# Editing an antibody against a DUF465 domain-containing protein

The target, a DUF465 domain-containing protein from Acidobacteriota: MDLVDVTQRLVGLRQEIRDLQDMNSQYQDRDSHSQTDKSSLEQRRLRLVQIKDELADMKRRQARHWKG

The starting antibody Fv, numbered sequentially along each chain: VH: QVQLQQSGPEDVKPGASVKISCKASGYSSGYSSFAWNWVKQSPGKGLEWLAHIYFSGMTLYNPSLKSRATLTVDKSSSTVYLELRSLTSEDSSVYYCARPGPPYYAGALAYWGQGTTVTVSS VL: DIVMTQTPSSLPVSLGDQASISCRSSQSLSDSSGYNLLEWYLQKPGQSPKLLIYKASNRASGVPDRFSGSGSGTDFTLKISRVEAEDLGIYYCFQNMGSPRTFGAGTKLELK

In silico complex, binder last:
């Protein structure tokens, strides 16, 4: 994975995080939630975990490569 | 240079479904980080953002679609699809696909398809 | 939804005039890095929209320097220093900060 690929992936992942967090905040602001709303929230939370894991892995790989 | 080519016009009846395609050419590395967008324009009216799909398949929809839409991506052909179900005359519009420019554009939609006209008539 | 309010809805001009279009958002468009995620698009008759300005003040590739964007937070302006015939059409502001993404209602730049 070269620097151009990493940079583009980071920009995309940050955009996705912002969207997911905004929709989660909108969910929290509503007084009542449909089953569809609850299912969508769960899917968004799972995706956030996936993204956080990917970012952590990229940091570990870059740290080892850069120090080498 | 990225070019987006959309499928041709659709003339359908109320209650039907339509599936519009958007194929990218000139696609380059880093495609998994781009979100593909769909925008609607009703006759004589402005633009409405409908939805976008990340290359991972994660999709965000405008609530105005009332769960009547599905976006999918075919990675092997660099093609994104918008399916609209339970069509009414209010869905008669031009539908655009659009994609962000380079990363420093911060997601701004530098590339647009030519539009697909959908006409829903009884 | 973040509401985008454009003024005016119609802007009659003579060629060579300066034009100014306002866009106000119901919420701040500044992200955590300080970027204002506000964009301007031009749609000419029979054409797809074209990106003019990203991050409130940056011209997209190929956009003439007579176009300039300014503003921050909730108040934004697009200026055209000398209107040319190729600039006529409908201008839309667009926020790329919240979900759903939203456009302004548009400003029609037209000849007097």
């Amino acid at each position: 994975m070269d620097l151009v690929d990493v940079t583009q992936r980071l920009v995309g992942l940050r955009q996705e995080i912002r969207d997911l967090q905004d929709m989660n905040s909108q969910y929290q602001d509503r007084d009542s939630h449909s089953q569809t709303d609850k299912s969508s929230l769960e899917q968004r939370r799972l995706r956030l975990v996936q993204i956080k894991d990917e970012l952590a892995d990229m940091k570990r790989r870059q740290a080892r490569h850069w120090k080498g | 240079q990225v070019q987006l080519q959309q499928s041709g016009p659709e003339d359908v009846k109320p209650g039907a479904s339509v599936k519009i395609s958007c194929k990218a050419s000139g696609y380059s590395s880093g495609y998994s980080s781009f979100a593909w967008n769909w925008v609607k324009q009703s006759p004589g009216k402005g633009l409405e953002w409908l939805a976008h799909i990340y290359f991972s398949g994660m999709t965000l929809y405008n609530p105005s679609l009332k769960s009547r839409a599905t976006l999918t991506v075919d990675k092997s052909s660099s093609t994104v699809y918008l399916e609209l179900r339970s069509l009414t005359s209010e869905d008669s519009s031009v539908y655009y696909c659009a994609r962000p420019g380079p990363p420093y554009y911060a997601g701004a939609l530098a590339y647009w398809g030519q539009g697909t006209t959908v006409t829903v008539s009884s | 939804d973040i509401v985008m309010t454009q003024t005016p809805s119609s802007l009659p001009v003579s060629l060579g005039d300066q034009a100014s279009i306002s866009c106000r958002s119901s919420q701040s468009l500044s992200d955590s890095s300080g970027y204002n995620l506000l964009e301007w698009y031009l749609q000419k008759p029979g054409q797809s929209p074209k990106l003019l300005i990203y991050k409130a003040s940056n011209r997209a590739s190929g956009v003439p320097d007579r176009f300039s964007g300014s503003g921050s937070g909730t108040d934004f302006t697009l200026k055209i220093s000398r209107v040319e015939a190729e600039d006529l059409g409908i201008y839309y502001c667009f926020q790329n900060m919240g979900s759903p993404r939203t456009f302004g209602a548009g400003t029609k730049l037209e000849l007097k």

Every structure here is a prediction, and every outcome is inferred from those structures, with nothing measured.

## The heavy-chain and light-chain loops

Q: The starting design has no reliable pose, so its contacts are unknown. What happens when the first step changes heavy-chain Y to L at position 54, light-chain L to F at position 37 and light-chain S to D at position 99?

A: The variant scores below the start, which remains the running best. Its pose is also uncertain, so contacts cannot explain the result.

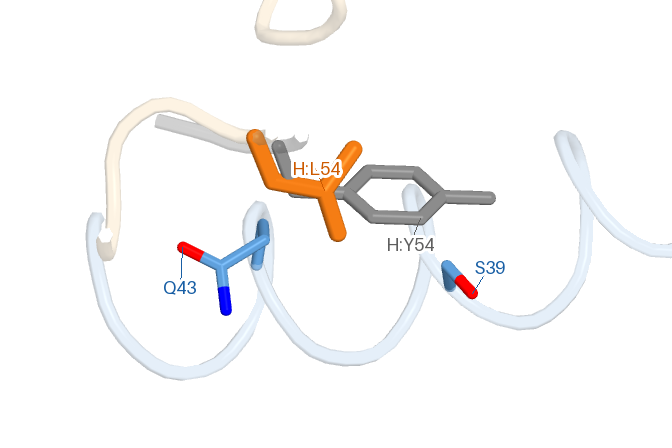
Heavy-chain Y to L at position 54 near target S39 and Q43, with the old binder laid onto the new pose (old side chain gray, new orange, target blue). Throughout, dashed lines are the polar contacts of just the one model drawn; some don't hold up in repeat predictions, and the text doesn't count them.

Q: What about heavy-chain Y to E at position 105 alone, in CDR-H3, again with no known contacts?

A: The predicted effect is positive, and this becomes the running best. A pose emerges in which heavy-chain E105 grazes target V11. That contact explains little, though an acid may suit this arginine-rich target.

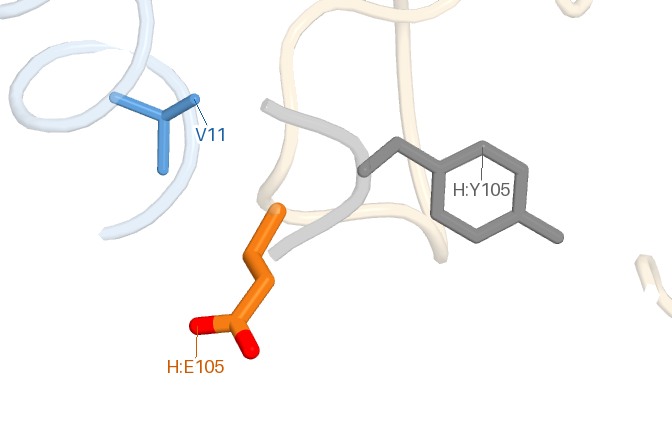
Heavy-chain Y to E at position 105 beside target V11, with the old binder laid onto the new pose.

Q: Heavy-chain H52 in CDR-H2 hydrogen-bonds to target D19, and light-chain G98 in CDR-L3 brushes target D22. How do H to R at position 52 and G to S at position 98 fare?

A: The pair scores above the running best and is kept. Heavy-chain R52 forms a salt bridge with target D19, and light-chain S98 takes over from its neighbor S99 in hydrogen-bonding to target D22. Both plausibly suit this acidic patch, but their contributions cannot be separated.

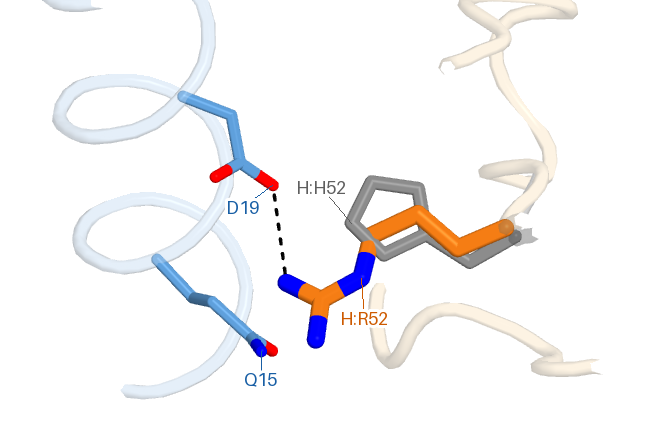
Heavy-chain H to R at position 52, with target Q15 and D19.

## CDR-H1 and CDR-L1

Q: Heavy-chain S33 lies against target R9 and G12 and hydrogen-bonds to the R9 backbone, while light-chain L37 rests on target R18. What follows from S to R at position 33 with L to F at position 37?

A: The predicted effect is negative. Light-chain F37 still rests on target R18. Heavy-chain R33 reaches target L13 and pairs with E54, but loses the backbone bond and approaches target R9 and R47. Repulsion between these arginines may outweigh the new salt bridge.

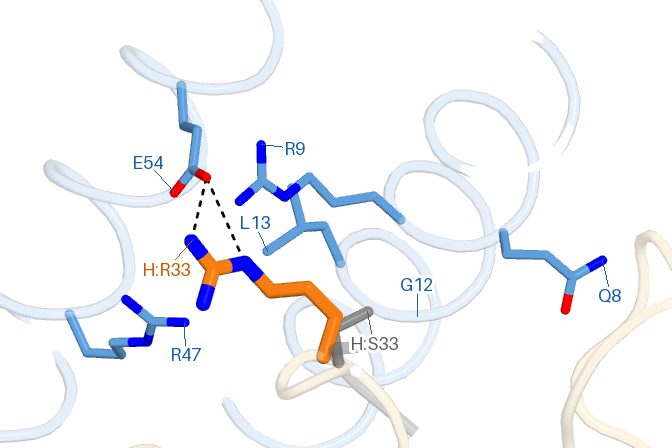
Heavy-chain S to R at position 33, with target Q8, R9, G12, L13, R47 and E54.

Q: Light-chain D31 forms a salt bridge with target R18. Does lengthening it, D to E at position 31, matter?

A: The variant scores level with the running best and is set aside. The longer acid makes no lasting contact, suggesting that this bridge is dispensable here.

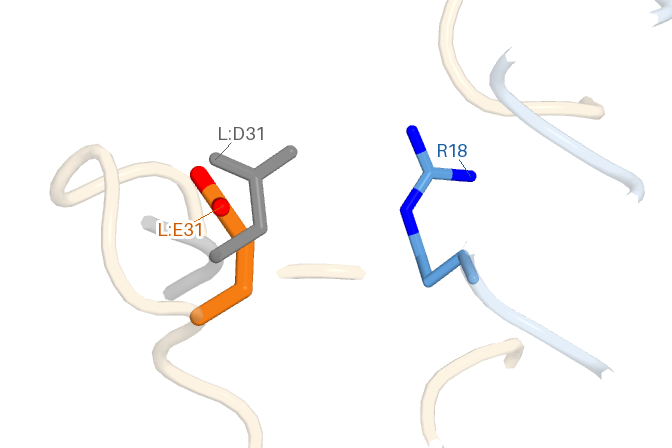
Light-chain D to E at position 31, with target R18.

## Along the target helix from D5 to Q26

Q: Heavy-chain S29 skims target D5, heavy-chain E105 now rests on V11, and light-chain S98 bonds to D22. What if one step makes S to Y at position 29, E to I at position 105 and S to Y at position 98?

A: It scores far below the running best. Neither new heavy-chain residue holds a contact, light-chain Y98 only grazes target D22, and heavy-chain packing on target Q8 and G12 is lost. Replacing polar side chains with bulky or greasy ones may unsettle the fit, though no single edit can be blamed.

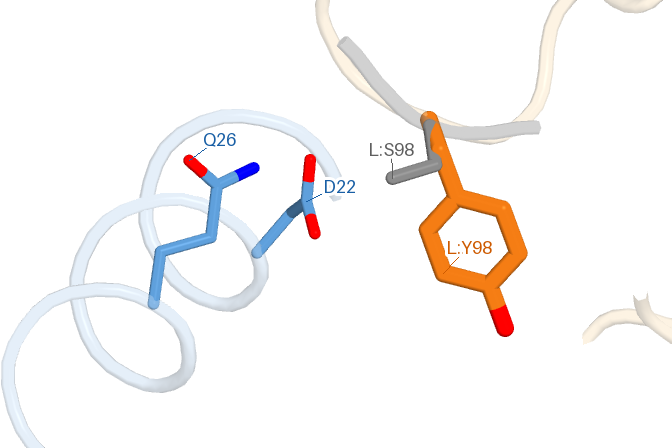
Light-chain S to Y at position 98, with target D22 and Q26.

Q: Heavy-chain L60 sits against target D19 and M23, and heavy-chain G107 just reaches Q15. How does the design take L to R at position 60 plus G to T at position 107?

A: The predicted effect is strongly negative, and the pose becomes unreliable. A charge may be unwelcome beside the target's methionine, or threonine may strain a loop that needs glycine.

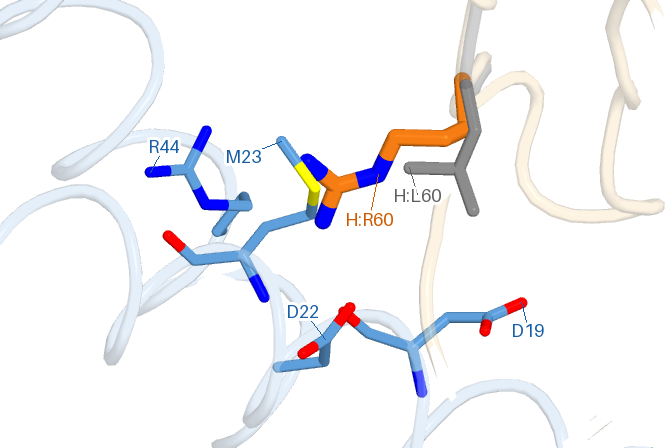
Heavy-chain L to R at position 60, with the variant laid onto the earlier pose near target D19, D22, M23 and R44.

Q: Heavy-chain S32 lightly touches target R9, and heavy-chain E105 leans on V11. What comes of S to G at position 32 together with E to Y at position 105?

A: This step scores below the running best. Heavy-chain G32 grazes target Q8, the restored Y105 has no stable contact, and nearby packing shifts. The reversal is the likelier cause, since the opposite edit helped on its own.

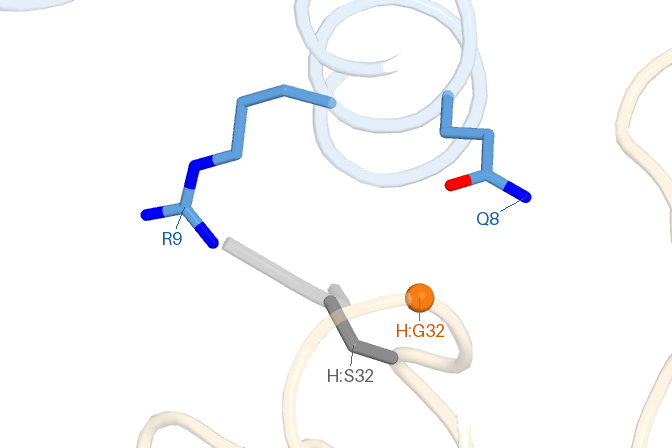
Heavy-chain S to G at position 32, with target Q8 and R9.

Q: Suppose heavy-chain S to G at position 32 comes instead with S to L at position 29. What happens when these serines, which brush target R9 and D5 respectively, are replaced?

A: The predicted effect is neutral, and neither edit is kept. Both positions lose touch with the target, while heavy-chain Y27 gains a hydrogen bond to target D5. This edge seems tolerant, which points further to position 105 in the previous step.

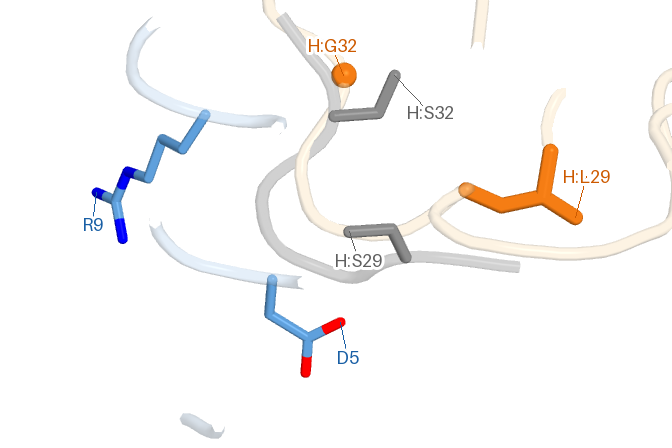
Heavy-chain S to G at position 32 and S to L at position 29, with target D5 and R9.

Q: Heavy-chain Y31 has no persistent contact. Heavy-chain Y54 covers target Q15, E16 and D19, hydrogen-bonding to D19 and the Q15 backbone. What do Y to V at position 31 and Y to T at position 54 do?

A: The variant falls far below the running best and has no dependable pose. Threonine probably cannot replace the ring's broad surface and far-reaching hydroxyl, although the edit at position 31 may contribute.

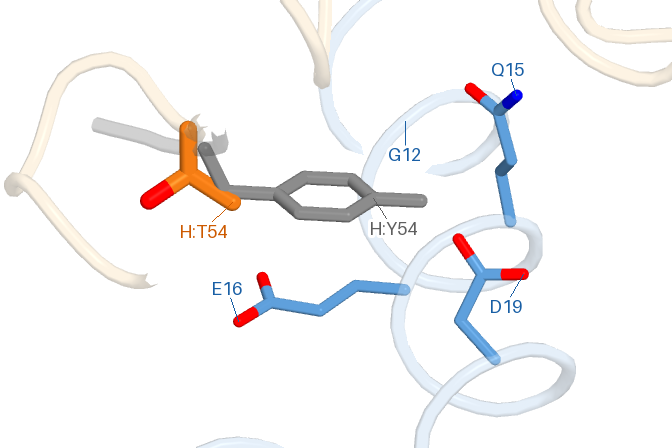
Heavy-chain Y to T at position 54, with the variant laid onto the earlier pose near target G12, Q15, E16 and D19.

Q: Heavy-chain L60 contacts target D19 and M23, heavy-chain P100 grazes Q15, and light-chain Y35 holds no contact. Where do L to F at position 60, P to I at position 100 and Y to N at position 35 leave the design?

A: It scores above the running best, and all three edits carry forward. Heavy-chain F60 adds target L20 to its contacts, while the other two positions engage no more than before. Heavy-chain M58 also meets target R47, and new backbone bonds reach target Q15 and R18. A larger nonpolar ring plausibly suits target L20 and M23, but it is not tested alone.

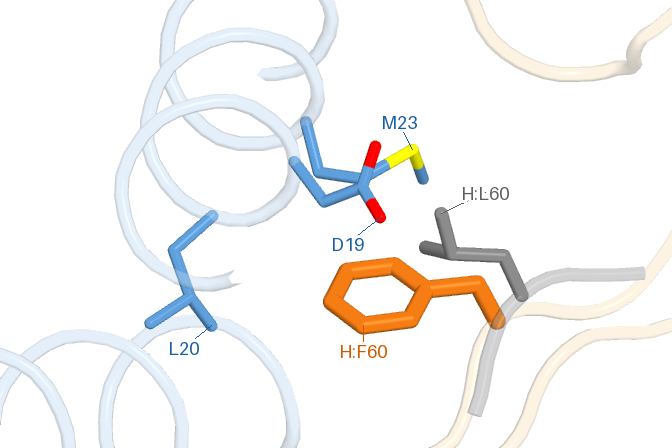
Heavy-chain L to F at position 60, with target D19, L20 and M23.

## CDR-H3 and the surrounding loops

Q: Heavy-chain P103 makes no regular contact. What does P to E at position 103 do by itself?

A: The predicted effect is negligible, so the running best stands. The glutamate finds no partner. Light-chain contacts with target R18 return as the new backbone bonds disappear, perhaps an even trade.

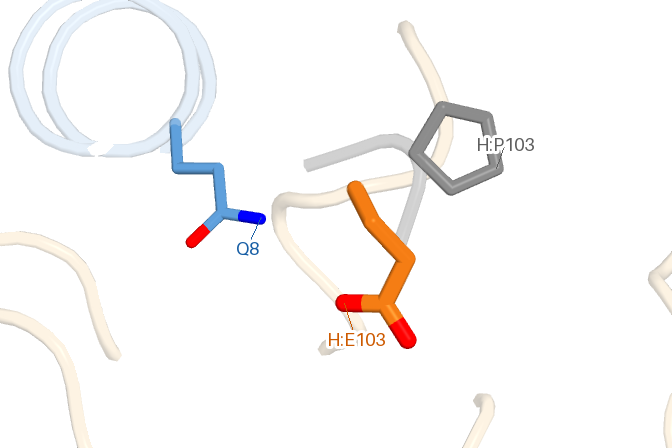
Heavy-chain P to E at position 103 near target Q8, with the old binder laid onto the new pose.

Q: Heavy-chain S32 still skims target R9, and light-chain S33 has no firm contact. How about S to G at position 32 with S to D at position 33?

A: The variant scores about even and is not adopted. Neither new residue engages the target, which probably explains the tolerance, although heavy-chain S56 gains a hydrogen bond to target R47.

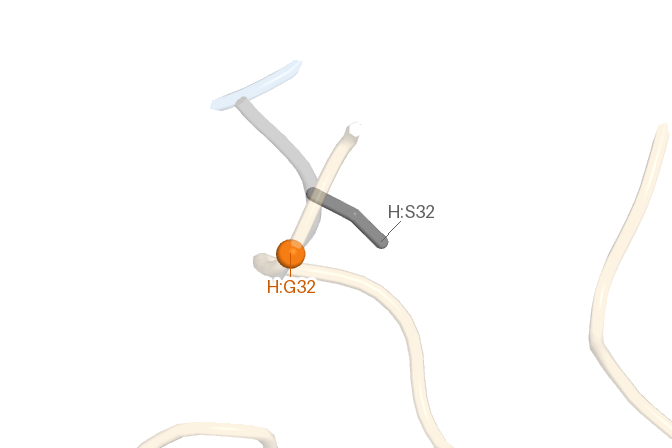
Heavy-chain S to G at position 32, with no target residue close enough to draw.

Q: Heavy-chain P103 stays clear of the target, and heavy-chain A106 grazes target Q15. Light-chain R101 pairs with target D19 but lies near R18. What results from P to E at position 103, A to G at position 106 and R to K at position 101?

A: The predicted effect is positive, giving a new running best. Light-chain K101 keeps the bridge to target D19 without crowding R18. Heavy-chain E103 and G106 only brush the target, but heavy-chain E105 now pairs with target R14, and light-chain D31 with R18. Better charge matching is a likely reason. Since E103 changed little alone, the other edits or the combination probably matter.

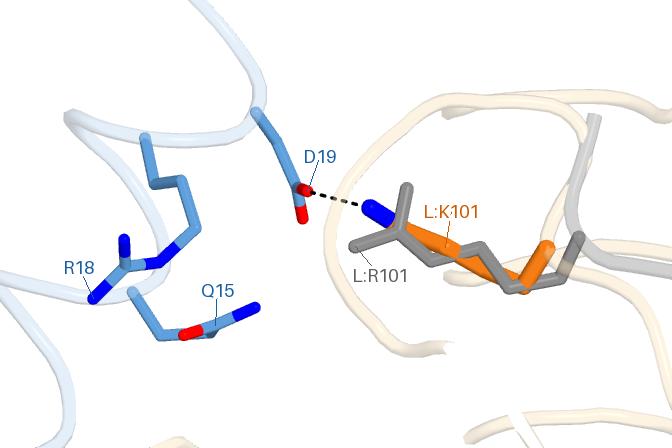
Light-chain R to K at position 101, with target Q15, R18 and D19.

Q: Heavy-chain F60 lies on target D19, L20 and M23, and light-chain S99 makes backbone hydrogen bonds with D22 and Q26. What is the effect of F to Y at position 60 and S to Y at position 99?

A: This scores below the running best. Light-chain Y99 keeps those bonds and adds packing on target M23, but heavy-chain Y60 retains only M23, and the bridge to target R14 disappears. The added hydroxyl may fit poorly, or the two rings may compete for space.

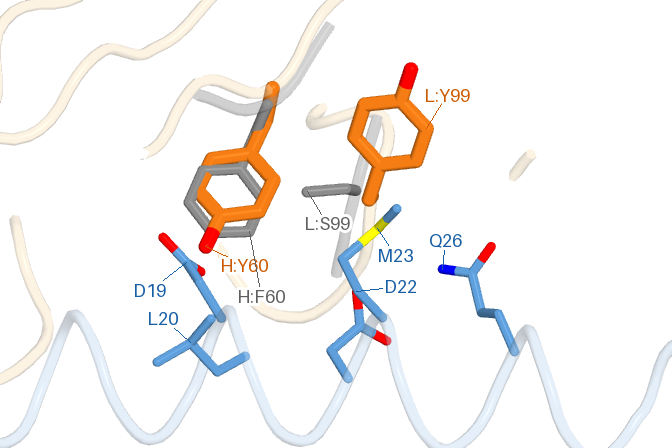
Light-chain S to Y at position 99 and heavy-chain F to Y at position 60, with target D19, L20, D22, M23 and Q26.

## The whole interface

The best design overall comes from the step that introduces light-chain K101. It scores far above the start and has a confidently predicted interface.

Its sequence: VH: QVQLQQSGPEDVKPGASVKISCKASGYSSGYSSFAWNWVKQSPGKGLEWLARIYFSGMTFYNPSLKSRATLTVDKSSSTVYLELRSLTSEDSSVYYCARIGPEYEGGALAYWGQGTTVTVSS VL: DIVMTQTPSSLPVSLGDQASISCRSSQSLSDSSGNNLLEWYLQKPGQSPKLLIYKASNRASGVPDRFSGSGSGTDFTLKISRVEAEDLGIYYCFQNMSSPKTFGAGTKLELK

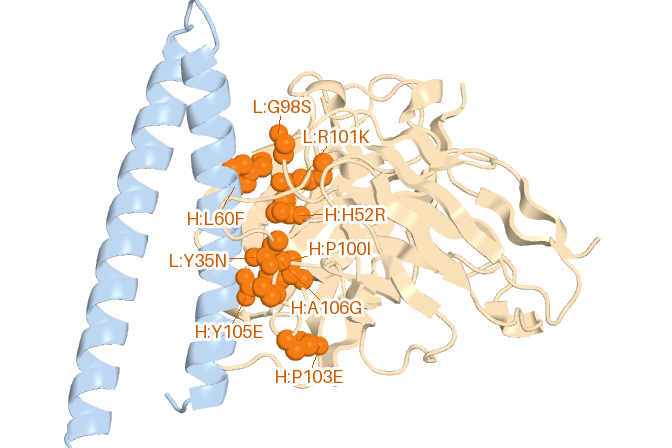
The final complex, with the target pale blue, the binder pale orange and side chains that differ from the start as orange spheres.

The predictions favor a binder that matches the charges along the target's helix. Target D19 is the hub, met by basic heavy-chain R52 and light-chain K101 and by the ring and hydroxyl of heavy-chain Y54. Target R14 pairs with an acid at heavy-chain position 105, while the bridge from light-chain D31 to target R18 appears less essential.

Target L20 and M23 suit a nonpolar ring at heavy-chain position 60, with heavy-chain M58 packing on target R44 and R47 nearby. Small polar residues fit elsewhere: light-chain S98 and S99 by target D22 and Q26, heavy-chain S56 by target E16, and heavy-chain S33 by target R9 and G12.

The predictions argue against placing positive charge near the target's arginines, shrinking heavy-chain Y54, removing the acid at heavy-chain position 105, adding polarity at heavy-chain position 60, or putting bulky rings at light-chain positions 98 and 99. Most of these cautions come from combined edits, so they are inferences about each position.